The target was an HdeA/HdeB family protein from Stappia.

Target sequence: MICRTMIAAATGLVLSASSLLAMPDASTMKRLETVAFYIGAIDHCRIDVETDRLEAYFLKYDALEPVTWGAVERAMSQGAFIRHQPGSSHCGLVERIMRAEGIID

Starting antibody Fv, numbered sequentially along its heavy (H:) and light (L:) chains: VH: EVQLVESGAEVKKPGSSVKVSCKASGGTISSLSVSWVRQAPGQGLEWMGRIVVIINITRYAQKFQGRVTITADESTSTAYMELSSLRSEDTAVYYCARSSSHTPPGFPVYWGQGTTVTVSS VL: QSALTQPASVSGSLGQSVTISCTGTSSEIGGRYYISWYQQHPGKAPNLMIYDSNRASGVSNRFSGSKSGNTASLTISGLQAEDEADYYCSSDRFLSAEVFGGGTKLTVL

Modelled complex:
């Protein structure tokens, strides 16, 4: 509870008591932000991602909750900022992470 | 806040296509989800589809699958909806709408003023 | 696919309360779907009133939303003349198809 509260406060979100109870713990938030950063690159890396599998991933980690989504969206924007070329080592890493997280085969 | 300005009214013949634009004013659409919703005269709201612009992922309503294409052009801060094989029952007001960072993602929060498309022979 | 079911019309007197229902299946309302409510005055674009159980920015506390089982409800208390409009529920989950209800015309007597 306290770790979730501190994470929510650090992100600047205004939270009710029920929102704090839905907040992921610190390790889950770090995982989500890290994976979201690489999700931000899937378009320019030309990685074909099925929409249903991406939705399932976000639902699995409760990423669509308002208190969480702001951080996820920001991480995706940061990951999309530098447009790496398909076939680059970065896009290779994106593909491996998407596979490891079960977002692609 | 980013506001949406839609293209002007259109009159189309059956069998043709229409492409409606939705330009972000005062910002970019790169971090937004943009939805398209239409409303035929005297009828309710009908969701057509959505694009998550930053990752270029779309979802279309089954009714429109194969006839609708939703795209975005970040360089002009504009989203587009193109509907092909038009028929009279496609006569409607076409709204674009965007998501907000203060709500769950992906559903319409802030709406354009609507584009009237009339399909007549 | 499946439409959300709303009554075609409801009415209430000034100062009273009304409740508009929105009924679907468990795959439309149950689970992790977000239910929202939109108000539409004639000739205008829809306006978001409620998302899940939260009021959109600037929306009067006379508007509240709730969900139980497969039914979502919009309650408007202290009815005012300007509340006369069409009201739509919708069911959404980020990357899923969104579904709108058929709409409810609210008449303020």
């Amino acid at each position: 509870m306290i770790c979730r509260t501190m994470i929510a406060a650090a992100t600047g979100l205004v939270l009710s008591a029920s929102s704090l109870l839905a907040m992921p713990d610190a390790s889950t938030m770090k995982r989500l932000e890290t994976v979201a950063f690489y999700i931000g690159a899937i378009d320019h890396c030309r990685i074909d991602v099925e929409t249903d599998r991406l939705e399932a991933y976000f639902l699995k980690y409760d990423a669509l909750e308002p208190v969480t989504w702001g951080a996820v969206e920001r991480a995706m924007s940061q990951g999309a900022f530098i447009r790496h070329q398909p076939g680059s080592s970065h896009c290779g890493l994106v593909e491996r992470i998407m596979r490891a997280e079960g977002i692609i085969d | 806040e980013v506001q949406l300005v839609e293209s002007g009214a259109e009159v189309k013949k059956p069998g043709s296509s229409v492409k409606v634009s939705c330009k972000a004013s005062g910002g970019t659409i790169s971090s937004l989800s943009v939805s398209w919703v239409r409303q035929a005269p005297g009828q309710g709201l009908e969701w057509m589809g959505r694009i998550v612009v930053i990752i270029n992922i779309t979802r279309y309503a089954q009714k429109f699958q194969g006839r609708v294409t939703i795209t975005a052009d970040e360089s002009t801060s504009t989203a587009y909806m193109e509907l092909s094989s038009l028929r009279s029952e496609d006569t409607a007001v076409y709204y674009c709408a965007r998501s907000s960072s203060h709500t769950p993602p992906g559903f319409p929060v802030y709406w354009g003023q609507g584009t009237t498309v009339t399909v007549s022979s | 696919q499946s439409a959300l079911t709303q009554p075609a019309s409801v009415s209430g007197s000034l100062g009273q309360s009304v409740t508009i229902s929105c009924t679907g299946t468990s795959s439309e309302i149950g689970g992790r779907y977000y239910i929202s409510w939109y108000q539409q005055h004639p000739g205008k674009a829809p306006n978001l009133m409620i998302y899940d159980s939260n009021r959109a920015s600037g929306v009067s506390n006379r508007f509240s939303g709730s969900k139980s089982g497969n039914t979502a409800s919009l309650t408007i208390s202290g009815l005012q003349a300007e509340d006369e409009a069409d009201y739509y529920c919708s069911s959404d989950r980020f990357l899923s198809a969104e579904v709108f209800g058929g709409g409810t015309k609210l008449t303020v007597l």

All structures and effects on binding were computed rather than measured, and reflect how a structure prediction model judged the interface.

## Variant 1: L:Arg93 to lysine

This variant had lysine in place of L:Arg93, a CDR-L3 residue that lay against the target's Glu55 and Leu59 and formed a salt bridge with Glu55 (unprefixed residues are the target's throughout). The substitution was predicted to be tolerated, and the starting design remained the baseline. Lysine still touched Glu55 but lost the bridge and the Leu59 contact, suggesting that neither was essential while a flexible, positive side chain remained.

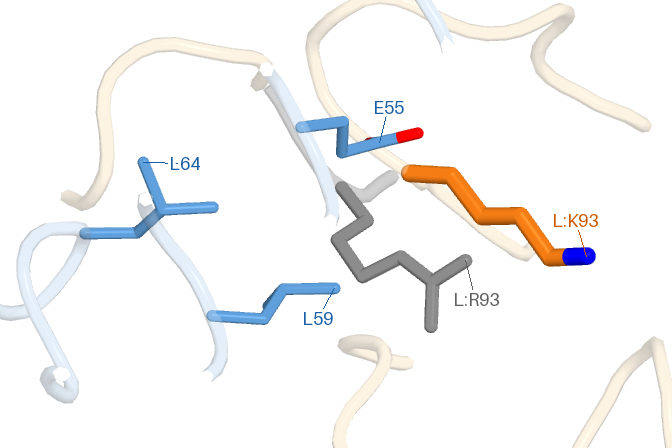
Lysine (orange) in place of L:Arg93 (gray), with target Glu55, Leu59 and Leu64 in blue. Each close-up shows one of several predicted models, with close polar atoms joined by dashes; only those that persist from model to model count as bonds in the text.

## Variant 2: L:Arg93 to tyrosine

Tyrosine in place of L:Arg93 put a neutral ring where arginine had paired with Glu55 and touched Leu59. This was predicted to be damaging and was not kept. Tyrosine contacted Glu55, Leu59 and Leu64, but the salt bridge disappeared, as did the hydrogen bond from L:Tyr34 to Glu65. Given the lysine result, positive charge probably mattered more here than added packing.

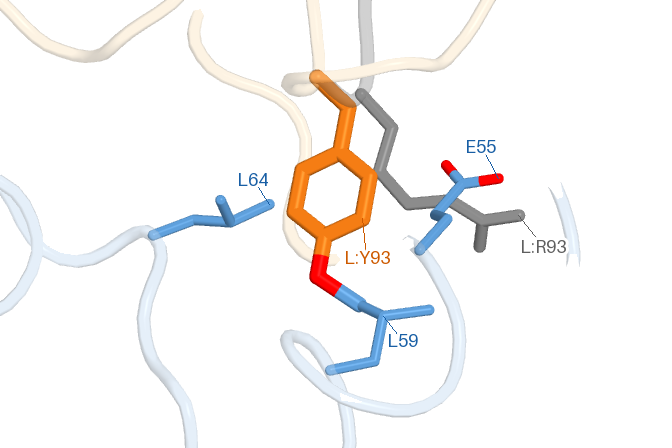
Tyrosine in place of L:Arg93, with target Glu55, Leu59 and Leu64.

## Variant 3: L:Leu95 to histidine

Histidine went in place of L:Leu95, which rested against Thr51, Leu54 and Glu55 from CDR-L3. Predicted to be damaging, the substitution was dropped. Histidine met Trp69 instead, while L:Ser96 lost its hydrogen bonds to Glu55 and L:Arg93 stopped packing against that residue. The polar ring seemed to unsettle the loop's hold on this helix, and new heavy-chain bonds to Thr51 and Glu55 apparently did not compensate.

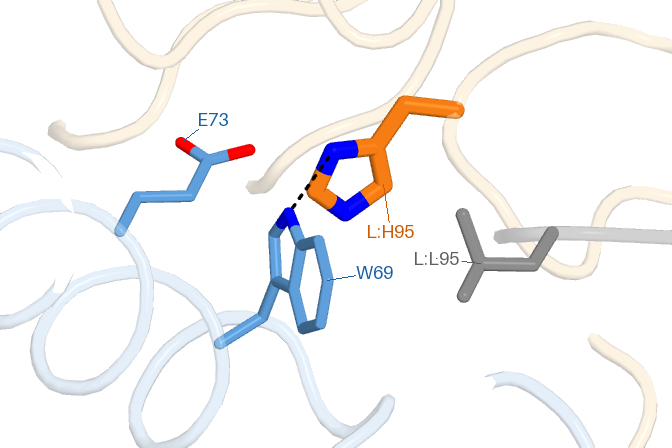
Histidine in place of L:Leu95, with target Trp69 and Glu73 and the old binder superimposed on the new pose.

## Variant 4: L:Arg93 to isoleucine

Isoleucine in place of L:Arg93 exchanged the long, charged partner of Glu55 and Leu59 for a branched hydrocarbon. The effect was predicted to be damaging, so the baseline stood. The antibody could not be placed reliably, leaving no contacts to inspect. As with tyrosine, losing positive charge beside Glu55 was a plausible cause.

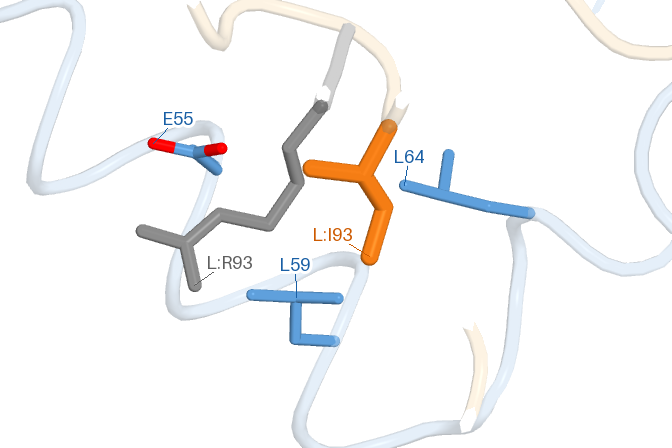
Isoleucine in place of L:Arg93, with target Glu55, Leu59 and Leu64.

## Variant 5: H:Ile55 to asparagine

In CDR-H2, asparagine was put in place of H:Ile55, which sat against Ile39, Gly40 and Ile42 on a target helix. This substitution was predicted to be damaging and was set aside. No dependable model of the complex emerged. Asparagine is close to isoleucine in size but polar, so it probably made a poor cover for this nonpolar patch.

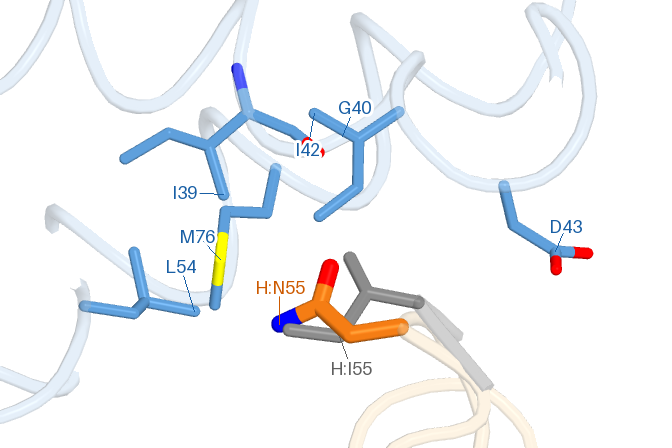
Asparagine in place of H:Ile55, with target Ile39, Gly40, Ile42, Asp43, Leu54 and Met76.

## Variant 6: H:Pro105 to glutamine

Glutamine in place of H:Pro105 altered a CDR-H3 residue that leaned on Leu64 and Trp69. It was predicted to be tolerated, with the baseline unchanged. Glutamine only grazed those residues, and the backbone of L:Ser96 lost its hydrogen bond to Glu55. Neither proline's rigid ring nor its close packing appeared to be required.

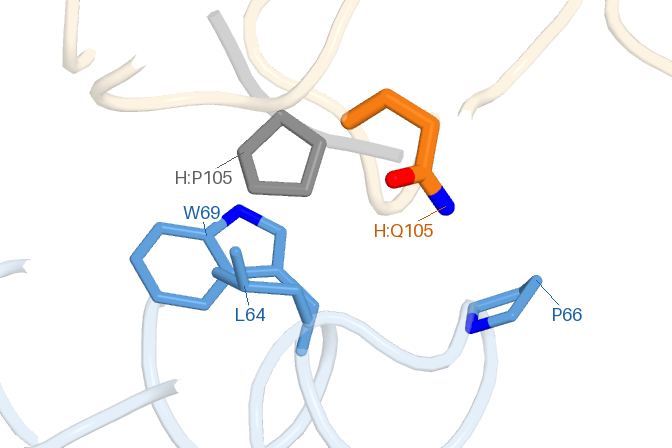
Glutamine in place of H:Pro105, with target Leu64, Pro66 and Trp69.

## Variant 7: L:Leu95 to tryptophan

This variant carried tryptophan in place of L:Leu95, the neighbor of Thr51, Leu54 and Glu55. The substitution was predicted to be severely damaging and was discarded. The antibody's position on the target became uncertain. Although tryptophan is hydrophobic, its broad, rigid rings were probably too bulky for the space leucine had filled.

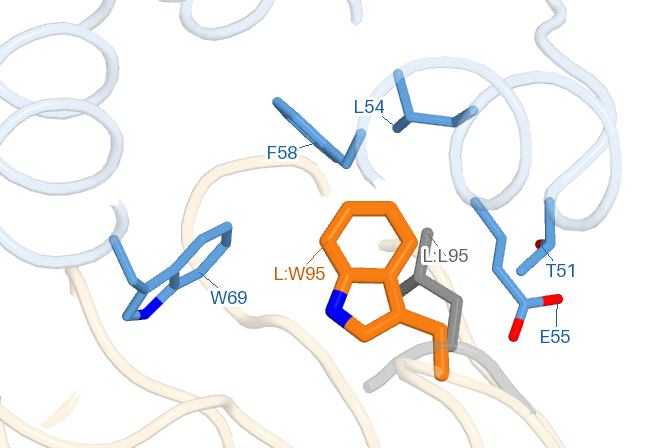
Tryptophan in place of L:Leu95, with target Thr51, Leu54, Glu55, Phe58 and Trp69.

## Variant 8: H:His102 to glycine

Glycine in place of H:His102 removed a CDR-H3 side chain that had no consistent contact with the target. The predicted effect was neutral, and histidine stayed in the baseline. The glycine backbone hydrogen-bonded to Glu73 and that of H:Thr103 to Trp69, while H:Ile55 lost touch with Gly40. That loss, or the cost of ordering a more flexible loop, may have offset the new bonds.

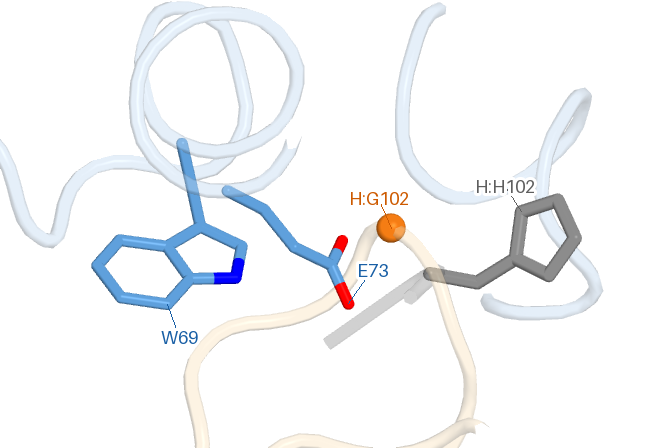
Glycine in place of H:His102, with target Trp69 and Glu73 and the old binder superimposed on the new pose.

## Variant 9: H:Ile54 to alanine

Alanine in place of H:Ile54 shortened the CDR-H2 side chain that covered Met76 and Ser77. Isoleucine was retained, because the substitution was predicted to be damaging. Alanine made only glancing contact with Gly40, Ser77 and Ala80. Although H:Ile55 picked up Met76, a methyl group probably offered too little nonpolar surface to replace the lost packing.

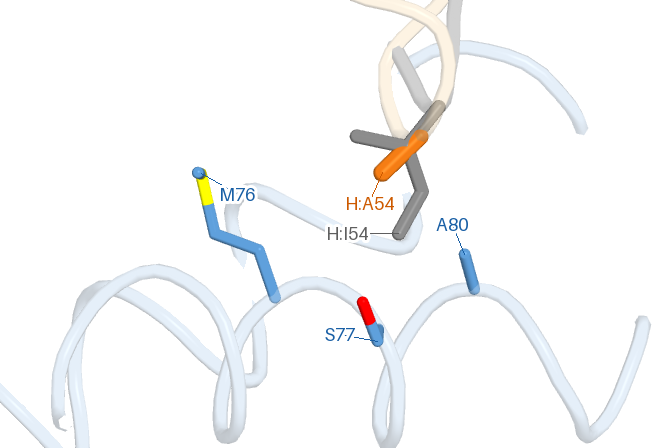
Alanine in place of H:Ile54, with target Met76, Ser77 and Ala80.

## Variant 10: H:Ile57 to histidine

Further along CDR-H2, histidine went in place of H:Ile57, which lay against Thr51. This was predicted to be highly damaging and was not carried forward. With no trustworthy placement of the antibody, contacts could not explain the result. A flat, polar ring may have fitted poorly where an aliphatic side chain had been.

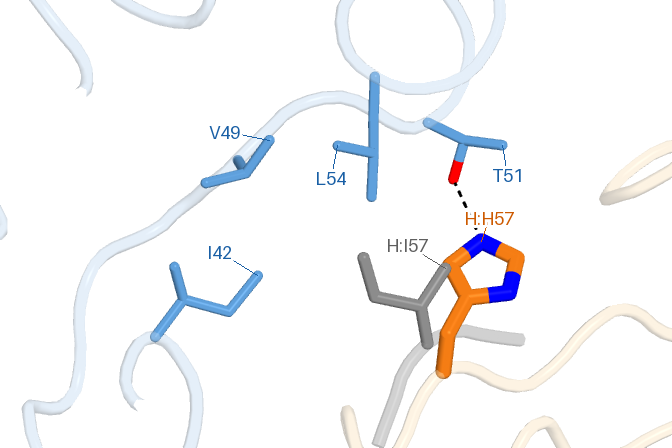
Histidine in place of H:Ile57, with target Ile42, Val49, Thr51 and Leu54.

## Variant 11: H:Ser31 to arginine

Arginine in place of H:Ser31 lengthened a CDR-H1 residue that only brushed Glu73. The substitution was predicted to be advantageous, and this variant became the baseline. Arginine also made only marginal contact with Glu73, so direct contacts did not account for the gain. Longer-range attraction between the opposite charges was one possible reason.

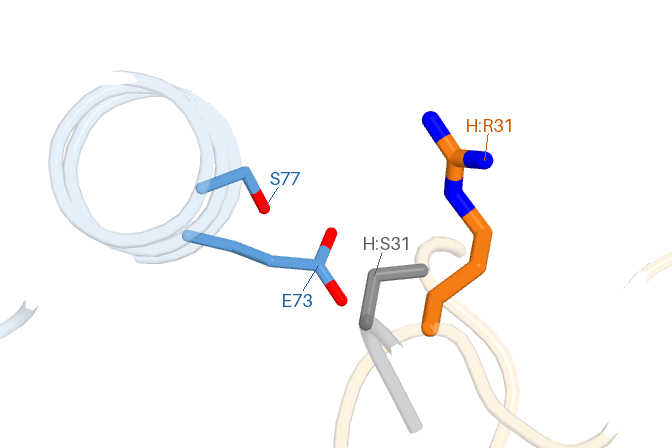
Arginine in place of H:Ser31, with target Glu73 and Ser77.

## Variant 12: L:Leu95 to lysine

Lysine was put in place of L:Leu95, which in the new baseline touched Leu54 and Glu55 and hydrogen-bonded to Glu55 through its backbone. Predicted to be severely damaging, it was rejected. The complex could not be modelled with confidence. Despite the nearby glutamate, the position seemed to need nonpolar packing, and partly burying a charge there would be costly.

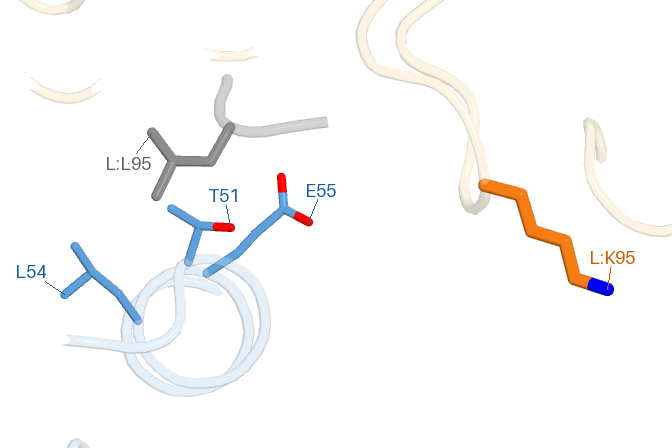
Lysine in place of L:Leu95, with target Thr51, Leu54 and Glu55 and the variant superimposed on the earlier design's pose.

## Variant 13: H:Pro104 to methionine

Methionine in place of H:Pro104 changed a CDR-H3 residue that, in this baseline, just skimmed Leu64. This was predicted to be advantageous, and it joined H:Arg31 in the baseline. Methionine settled against Pro66, and H:Arg31 now formed a salt bridge with Glu73 and touched Ser77. These gains apparently outweighed the loss of a salt bridge from H:Arg59 to the target's Asp52 and a close approach of like charges between L:Asp52 and Glu65. The longer, flexible side chain may have let the heavy chain sit better.

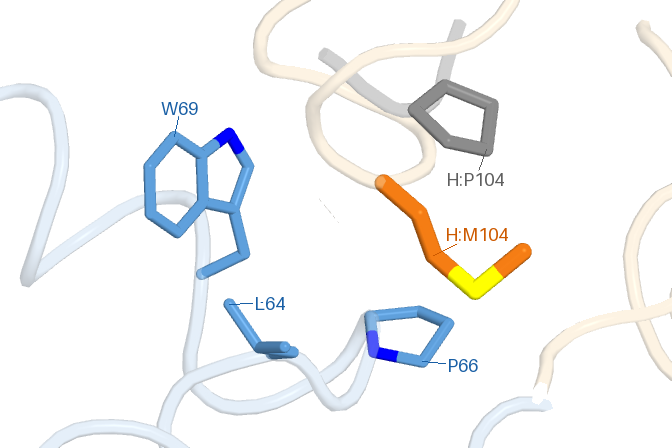
Methionine in place of H:Pro104, with target Leu64, Pro66 and Trp69.

## Variant 14: H:Ser33 to threonine

Threonine in place of H:Ser33 added a methyl group to a CDR-H1 residue with no persistent target contact. The baseline took on this substitution, which was predicted to be advantageous. Threonine made no lasting contact either, though H:Ile55 gained Gly40 and H:Ile54 lost Ser77. These shifts offered no clear explanation, but the branched side chain may have steadied the neighboring loops.

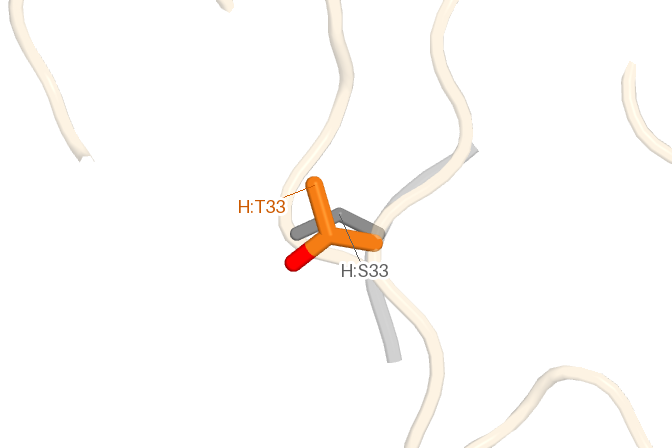
Threonine in place of H:Ser33, with no target residue near enough to be drawn.

## Variant 15: L:Leu95 to aspartate

Aspartate went in place of L:Leu95, which now rested on Thr51, Leu54 and Glu55 and kept its backbone hydrogen bond to Glu55. The effect was predicted to be strongly damaging, and the baseline was retained. No reliable bound arrangement was found. Aspartate probably both removed nonpolar packing and brought a repelling charge close to Glu55.

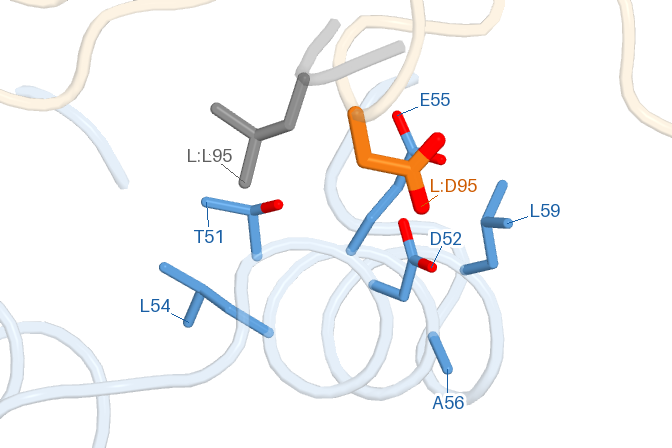
Aspartate in place of L:Leu95, with target Thr51, Asp52, Leu54, Glu55, Ala56 and Leu59 and the variant superimposed on the earlier design's pose.

## The best design and what the predictions favored

The best design was variant 14, with arginine in place of H:Ser31, threonine in place of H:Ser33 and methionine in place of H:Pro104. Its interface was modelled with confidence and predicted to be far better than that of the starting design.

Final sequences: VH: EVQLVESGAEVKKPGSSVKVSCKASGGTISRLTVSWVRQAPGQGLEWMGRIVVIINITRYAQKFQGRVTITADESTSTAYMELSSLRSEDTAVYYCARSSSHTMPGFPVYWGQGTTVTVSS VL: QSALTQPASVSGSLGQSVTISCTGTSSEIGGRYYISWYQQHPGKAPNLMIYDSNRASGVSNRFSGSKSGNTASLTISGLQAEDEADYYCSSDRFLSAEVFGGGTKLTVL

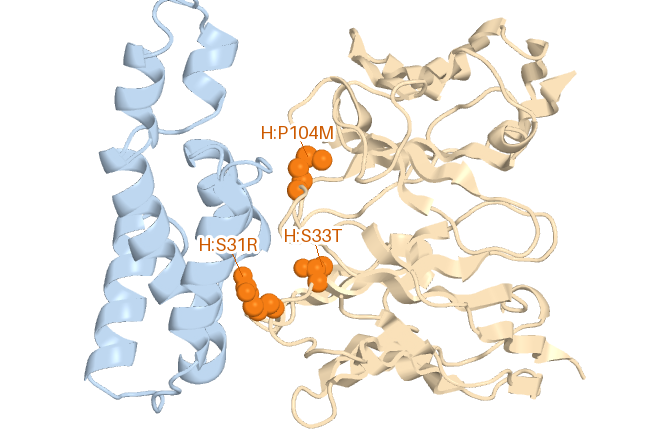
The whole final complex, with the target in pale blue, the binder in pale orange and the side chains that differ from the start as orange spheres.

The predictions favored aliphatic side chains against the target's helices: L:Leu95 on Thr51, Leu54 and Glu55, H:Ile54 on Met76, H:Ile55 on Ile39, Gly40 and Ile42, and H:Ile57 on Thr51. They also favored positive charge facing the target's glutamates, with arginine or lysine at L:93 near Glu55 and arginine at H:31 near Glu73. Methionine was preferred to proline at H:104, beside Pro66, and threonine to serine at H:33, probably for an indirect reason. H:102 accepted glycine, and H:105 accepted glutamine.

Other modelled contacts came from positions that were never varied. These included L:Phe94 against Phe58, Leu64 and Trp69, a salt bridge from L:Arg32 to Asp62, and hydrogen bonds from H:Asn56 to Asp43, L:Tyr34 to Glu65 and L:Ser96 to Glu55.

The predictions argued against uncharged residues at L:93, a much smaller side chain at H:54, and polar ones at H:55 or, especially, H:57. At L:95, histidine was disfavored, and a bulky ring or a charge of either sign was strongly disfavored.